# Substitutions in a nanobody against a ribonuclease P protein

The nanobody covers a surface of the ribonuclease P protein component from Flavobacteriales where a helix lies beside several strands and loops. Aromatic and aliphatic side chains share this patch with charged ones, most of them basic.

Target sequence: MQNFKYPKEEKLKKTNEIALLFEKGKWRTCENLRIILLKDKPSLPIESSKFGVSVSKRYFKKAVHRNRVKRLLRECYRLHKDLYKESFGEKTLAMLFWVSPEMPQKFQDVEVQFIRLCQSQKK

Starting nanobody: QVQLQESGGGLVQPGGSLRLSCAASGFTYDEVNAYWVRQAPEKGLEWVSTIVIDVDIEYYADSVKGRFTVSRDNAKNTLYLQMNSLKPEDAAQYYCAKKGSDDSGREKTYRGQGTQVTVSS

Structure prediction before any mutation:
Amino acid sequence: MQNFKYPKEEKLKKTNEIALLFEKGKWRTCENLRIILLKDKPSLPIESSKFGVSVSKRYFKKAVHRNRVKRLLRECYRLHKDLYKESFGEKTLAMLFWVSPEMPQKFQDVEVQFIRLCQSQKK
Amino acid sequence: QVQLQESGGGLVQPGGSLRLSCAASGFTYDEVNAYWVRQAPEKGLEWVSTIVIDVDIEYYADSVKGRFTVSRDNAKNTLYLQMNSLKPEDAAQYYCAKKGSDDSGREKTYRGQGTQVTVSS
Repeated sequence: MQNFKYPKEEKLKKTNEIALLFEKGKWRTCENLRIILLKDKPSLPIESSKFGVSVSKRYFKKAVHRNRVKRLLRECYRLHKDLYKESFGEKTLAMLFWVSPEMPQKFQDVEVQFIRLCQSQKK
Repeated sequence: QVQLQESGGGLVQPGGSLRLSCAASGFTYDEVNAYWVRQAPEKGLEWVSTIVIDVDIEYYADSVKGRFTVSRDNAKNTLYLQMNSLKPEDAAQYYCAKKGSDDSGREKTYRGQGTQVTVSS
């Protein structure tokens, strides 16, 4: 059965994990999506997989707009977690960003980019 | 040649404010992520804040959230750390840093010499 949840233990919140991610992580880009990822390795073990989302005030001045976009990003992860894990691995720290001032009109505008982002990693 | 130079440290009373600067050469802040770390005597490096250029977002350690603000001025190629409501536990040598590549393409972290912040009653 597919897991469509985004539980608290999968949320990237700890300060030290965020700091480590931005110091050691690697960026990937697809259209309006950018993701920074840090994969588990012996020299830098990751306890459990964590995923976070963010949207800059530069693109949307109002919090309600940023929160709407953040919800769309979380929904992509929630619905496509199996594809995400196949593409990026089982134990990662990651943060996904929407990097455009253009408000998505519907979920599918974001979802198609998320799927492409994931699929670009399989090669 | 990549160089980072911190300045603006000093002695301040608890509750006071300081603004640190980090002037850069050999790169521009609109091209790279940059961050502030600090080190108190006999302690390891502690991450303070990051400005993520690719997405223009700032992140802060819990211990400084709400009191510190990181920013940049691309015209002056300078990164800033505005520190308000300073506490004795904020006393440390402060460094700005960024990631890059050395001549062989390997990842390298660039850091300045630091600037000292002292908080005393």

Residues are numbered sequentially along each chain, not by an antibody scheme. Every structure here, and every gain, loss or lack of change, is a computational estimate rather than a measurement. Each trial alters the template, the best design so far. The first template is the starting nanobody, which the model cannot place confidently on the target.

1. Ile57 to Thr, in the binder's CDR2, is expected to hurt binding. The side chain becomes smaller and more polar, but neither version has a reliable pose, so contacts cannot explain the loss.

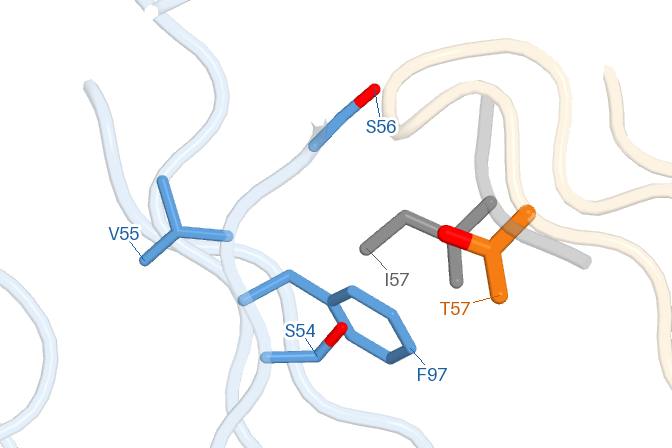
Ile57 to Thr, with the old side chain in gray, the new one in orange, and target residues including Ser54, Ser56 and Phe97 in blue. Here and below, any dashes link polar atoms that lie close in one sampled model; the text follows the consensus of the predictions, so the two can differ.

2. With Asp54 to Leu in CDR2, the nanobody is less likely to bind, by the model. A negative charge gives way to a hydrophobic group, but the pose remains uncertain, and so does the cause.

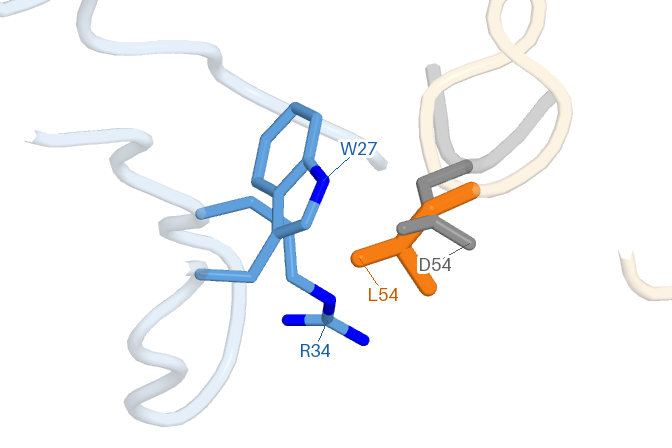
Asp54 to Leu, with target Trp27 and Arg34.

3. Val32 to Leu in CDR1, with Asp56 to Glu and Ile57 to Thr in CDR2, is predicted to boost binding greatly. A confident pose appears: Leu32 rests against target Trp27, Glu56 forms a salt bridge with target Arg58, and Thr57 grazes target Ser54 and Ser56. Longer side chains at 32 and 56 may reach their partners better, though neither is tested alone, and Thr57 by itself was unfavorable. All three enter the template.

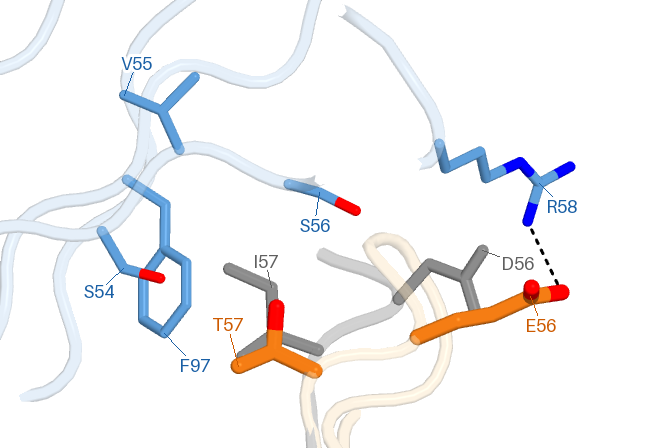
Ile57 to Thr and Asp56 to Glu, with target Ser54, Ser56 and Arg58.

4. Asn33 to Tyr in CDR1 and Tyr59 to Trp in CDR2 are expected to hurt binding badly. In the template, Asn33 hydrogen-bonds to target Trp27 and the backbone of target Phe22, while binder Tyr59 lies against target Ile18, Phe22 and Met95. The variant has no dependable pose, perhaps because one or both larger side chains crowd the interface.

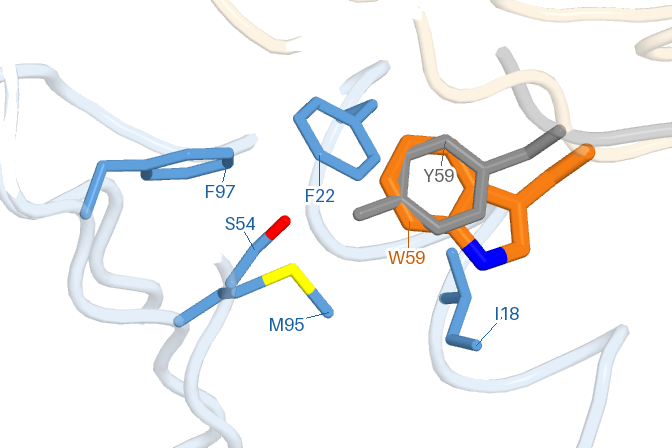
Binder Tyr59 to Trp, with target Ile18, Phe22 and Met95.

5. Gly100 to Ala and Glu107 to Gln, both in CDR3, make binding much more likely, by the model. The contacts do not show why. Position 100 has no lasting partner before or after, and Gln107, like the glutamate, lies against target Lys26 and Trp27 and hydrogen-bonds to the latter's backbone. Alanine might stiffen the loop, but the two effects cannot be separated. Both substitutions are kept.

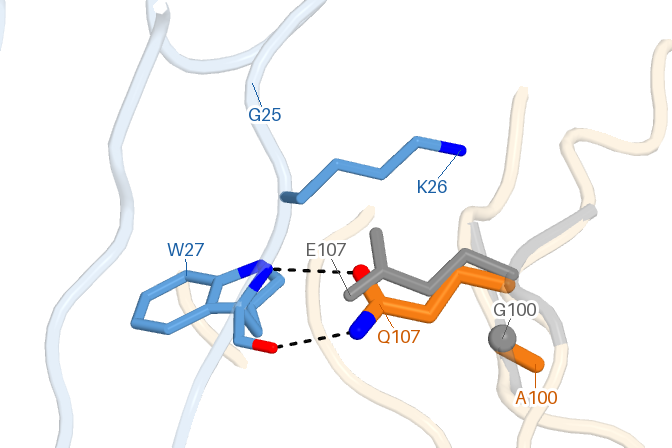
Glu107 to Gln and Gly100 to Ala, with target Gly25, Lys26 and Trp27.

6. Asn33 to Phe, paired with Thr50 to Tyr in CDR2, is predicted to diminish binding sharply. Both original residues contact target Phe22, and the variant cannot be placed reliably. Phenylalanine has no side-chain group to replace asparagine's hydrogen bonds, and either new ring may lack room.

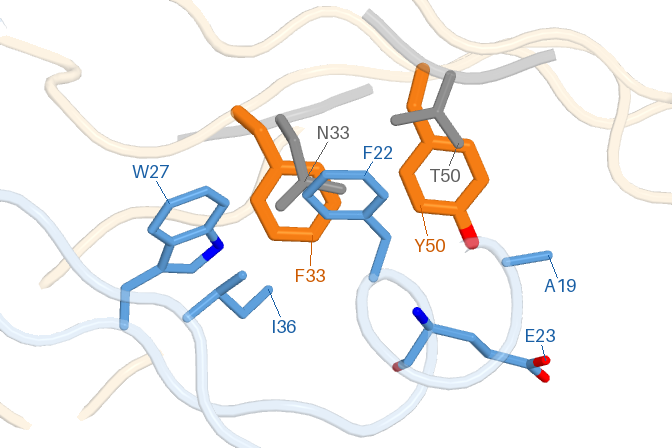
Asn33 to Phe and Thr50 to Tyr, with target Phe22, Glu23 and Trp27.

7. Together, Leu32 to Gln, Val52 to Asp and Glu56 to Arg are expected to hurt binding severely. The pose shifts, and position 32 loses target Trp27. In CDR2, position 52 trades target Phe22, Trp27 and Phe97 for a salt bridge with target Arg34, while position 56 goes from resting against target Arg58 to making a backbone hydrogen bond with it. The binder's framework gains contacts through Glu46 and Trp47, but its Asn33 loses both hydrogen bonds. The new interactions apparently cannot repay what is lost around the aromatic patch.

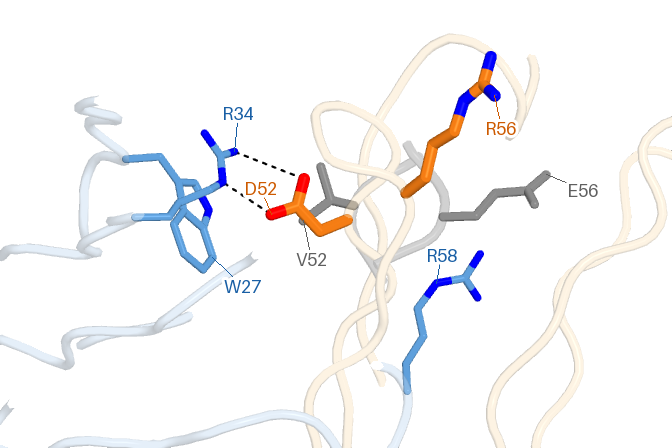
Val52 to Asp and Glu56 to Arg, with target Trp27, Arg34 and Arg58, the old binder overlaid on the new pose.

8. Asn33 to Trp alone leaves the nanobody far less likely to bind, by the model. The confident pose, with its hydrogen bonds to target Phe22 and Trp27, disappears. This isolates position 33 and suggests that a compact polar group suits it better than a large ring, despite its aromatic neighbors.

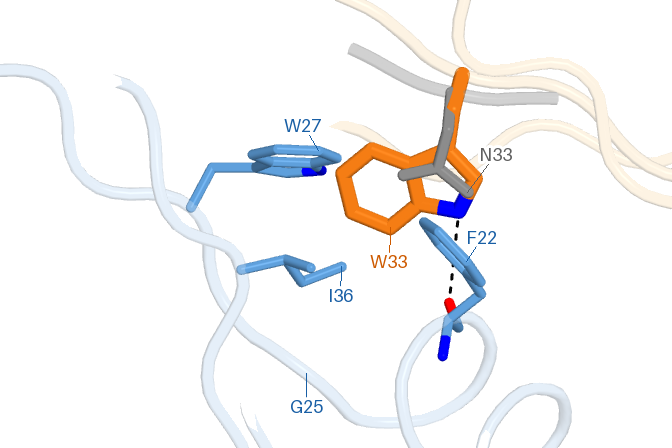
Asn33 to Trp, with target Phe22, Gly25, Trp27 and Ile36.

9. Combining Leu32 to Ala, Thr50 to Ala and Gln107 to Met is predicted to diminish binding greatly. The original residues cover target Phe22, Lys26 and Trp27, and the variant has no trustworthy pose. The alanines may leave gaps and methionine lacks glutamine's amide, but no single cause can be assigned.

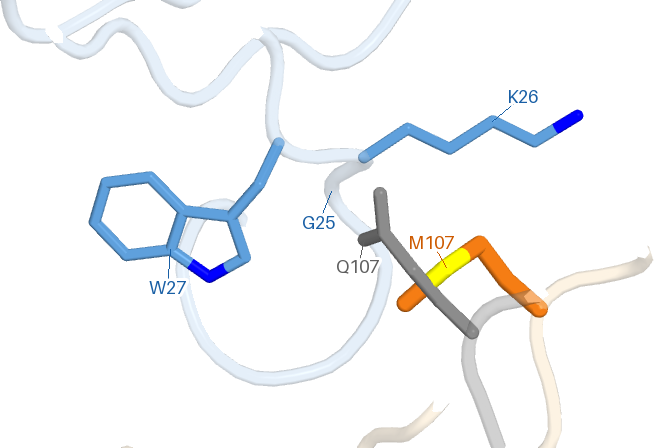
Gln107 to Met, with target Gly25, Lys26 and Trp27.

10. Asp54 to Ala and Thr57 to Ile, with Lys99 to Leu in CDR3, are expected to hurt binding considerably. In the template, Asp54 forms a salt bridge with target Arg34, Lys99 hydrogen-bonds to the backbone of target Glu23 and Gly25, and Thr57 only skims the surface. The pose becomes uncertain, plausibly because nonpolar side chains cannot replace those bonds.

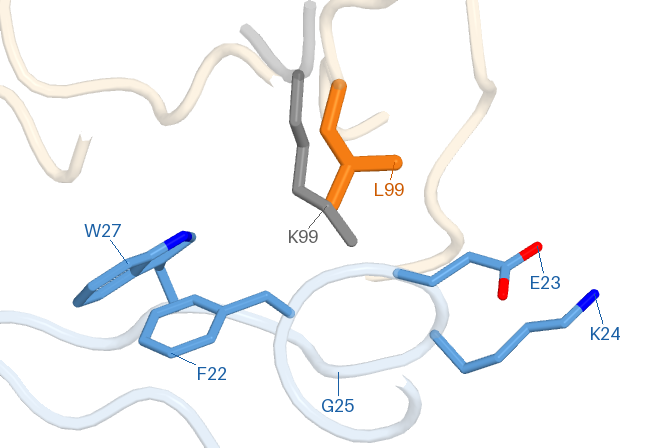
Lys99 to Leu, with target Glu23 and Gly25, the variant overlaid on the earlier design's pose.

11. Asp54 to Glu is expected to help binding. Glu54 preserves the salt bridge with target Arg34 and the backbone hydrogen bond to target Arg58, and adds contact with target Val99. Its extra methylene seems to supply reach without sacrificing charge. This variant becomes the template.

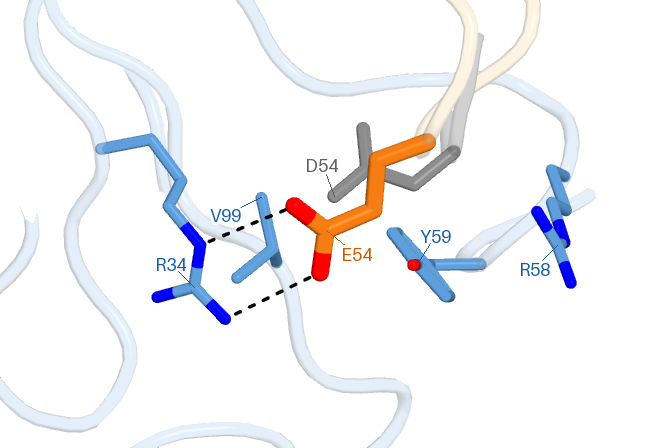
Asp54 to Glu, with target Arg34, Arg58 and Val99.

12. With Leu32 to Ile and Gln107 to Ser, binding is much less likely, by the model. Both original residues touch target Trp27, and the variant lacks a settled pose. Isoleucine branches closer to the backbone and serine is short, so either could fit that ring less well.

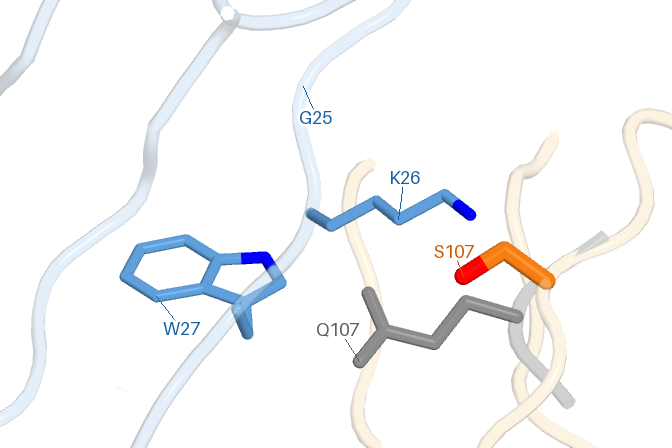
Gln107 to Ser, with target Gly25, Lys26 and Trp27.

13. Lys108 to Arg in CDR3 leaves predicted binding about the same. Neither side chain holds a steady contact with the target, and the positive charge is conserved. The template keeps lysine.

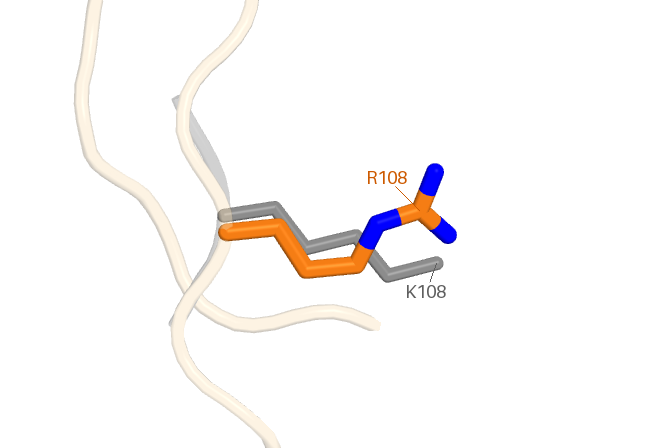
Lys108 to Arg, with no target residue near enough to be drawn.

14. Asn33 to Trp, now on the template carrying Glu54, is again predicted to diminish binding steeply. Asparagine's hydrogen bonds to target Phe22 and Trp27 give way to an uncertain pose. The gain in CDR2 does not appear to make tryptophan tolerable here.

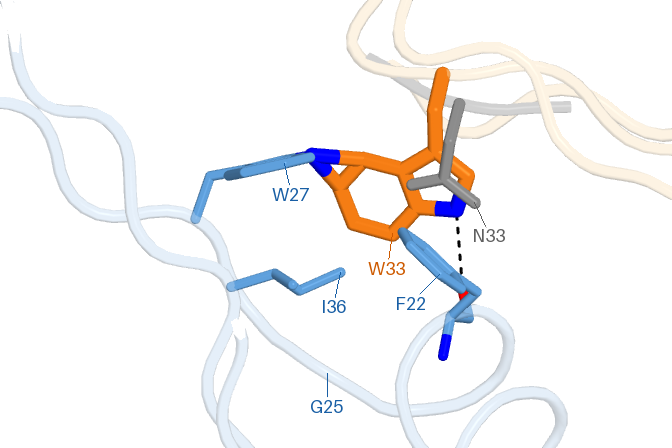
Asn33 to Trp, with target Phe22, Gly25, Trp27 and Ile36.

15. Val55 to Tyr and Tyr59 to Thr, both in the binder's CDR2, are expected to hurt binding greatly. Binder Val55 nestles among target Ser56, Tyr59, Phe97 and Val99, while binder Tyr59 covers target Ile18, Phe22 and Met95. No reliable pose remains. One substitution may overfill its site, or the other may leave hydrophobic surface uncovered.

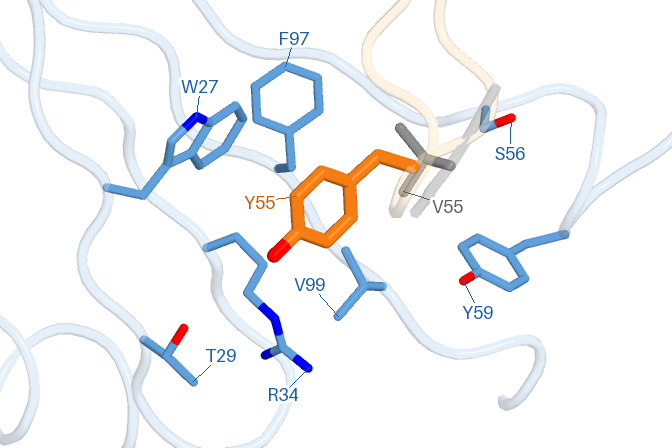
Binder Val55 to Tyr, with target Ser56, Tyr59, Phe97 and Val99, the variant overlaid on the earlier design's pose.

16. Thr50 to Trp plus Glu56 to Gln makes the nanobody far less likely to bind, by the model, and its placement becomes doubtful. In this template, Thr50 sits against target Phe22, whereas Glu56 only brushes target Arg58. Crowding at 50 therefore seems the likelier cause, although the lost charge may also matter.

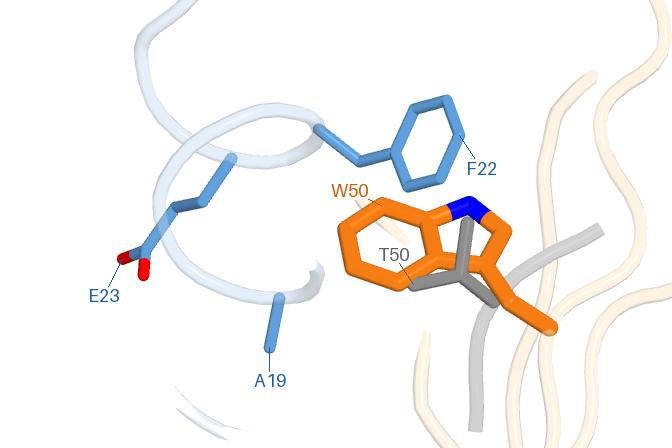
Thr50 to Trp, with target Ala19, Phe22 and Glu23.

17. Lys99 to Thr is predicted to diminish binding strongly. Lysine's hydrogen bonds to the backbone of target Glu23 and Gly25 are replaced by a faint contact with target Phe22. Backbone carbonyls at the end of a helix suit a positively charged donor, and threonine is neutral and probably too short to reach them.

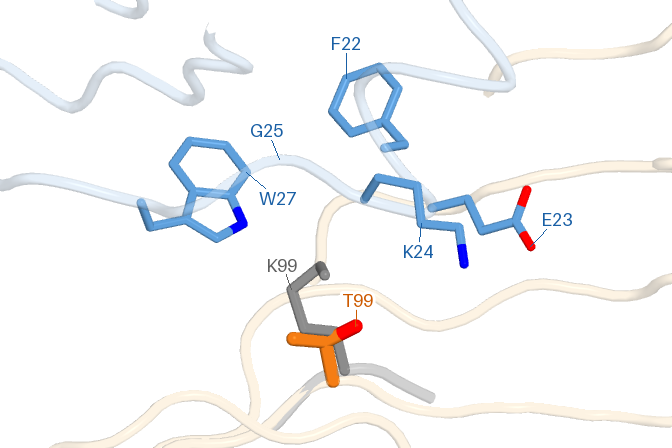
Lys99 to Thr, with target Phe22, Glu23 and Gly25.

18. Asn33 to Gln, Glu56 to Asp and Gln107 to Glu are together expected to hurt binding badly. Gln33 retains both hydrogen bonds, Asp56 still brushes target Arg58, and Glu107 keeps its bond to the backbone of target Trp27 but no longer lies against that residue. Binder Tyr59 exchanges target Ile18 for Phe97, and binder Thr57 and Lys99 gain hydrogen bonds. These mixed changes do not explain so large a loss.

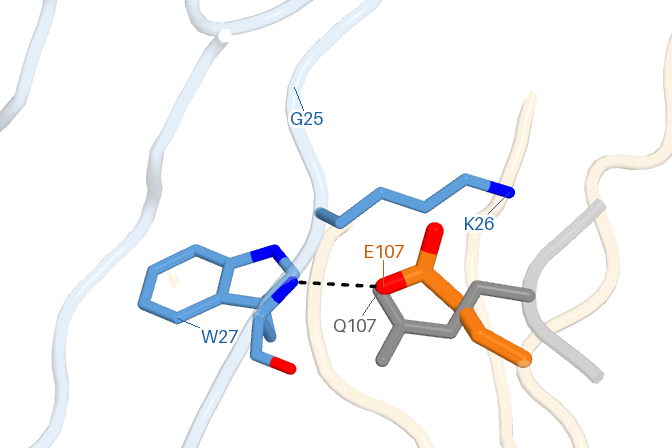
Gln107 to Glu, with target Gly25, Lys26 and Trp27.

The best design is the template from trial 11, carrying Val32 to Leu, Asp54 to Glu, Asp56 to Glu, Ile57 to Thr, Gly100 to Ala and Glu107 to Gln. By the model, it has a confident interface and is far more likely to bind than the starting nanobody.

Final nanobody: QVQLQESGGGLVQPGGSLRLSCAASGFTYDELNAYWVRQAPEKGLEWVSTIVIEVETEYYADSVKGRFTVSRDNAKNTLYLQMNSLKPEDAAQYYCAKKASDDSGRQKTYRGQGTQVTVSS

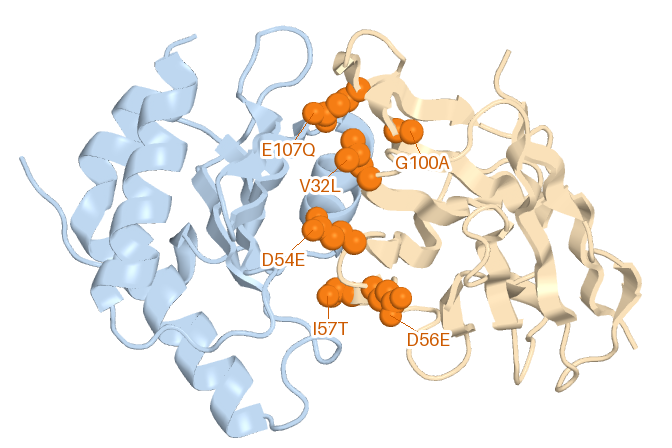
The whole final complex, with the target in pale blue, the binder in pale orange and side chains that differ from the start as orange spheres.

The predictions favor a binder that covers target Phe22, Trp27 and Phe97 with modest side chains: Leu32, Thr50, Val52 and Val55. The binder's Tyr35, Trp47 and Tyr59 extend this cover along the helix. Around that core they favor polar groups of suitable length: compact Asn33 for the backbone of target Phe22 and for Trp27, long, positive Lys99 for the backbone of target Glu23 and Gly25, Gln107 alongside target Lys26 and Trp27, and an acid at 54, preferably glutamate, for target Arg34.

The clearest things to avoid are tryptophan at binder position 33, threonine at 99 and, less severely, leucine at 54, each tested alone. Combined substitutions also argue, less directly, against large rings at 50 or 55, a charge at 52, and shortened side chains at 32, 59 or 107.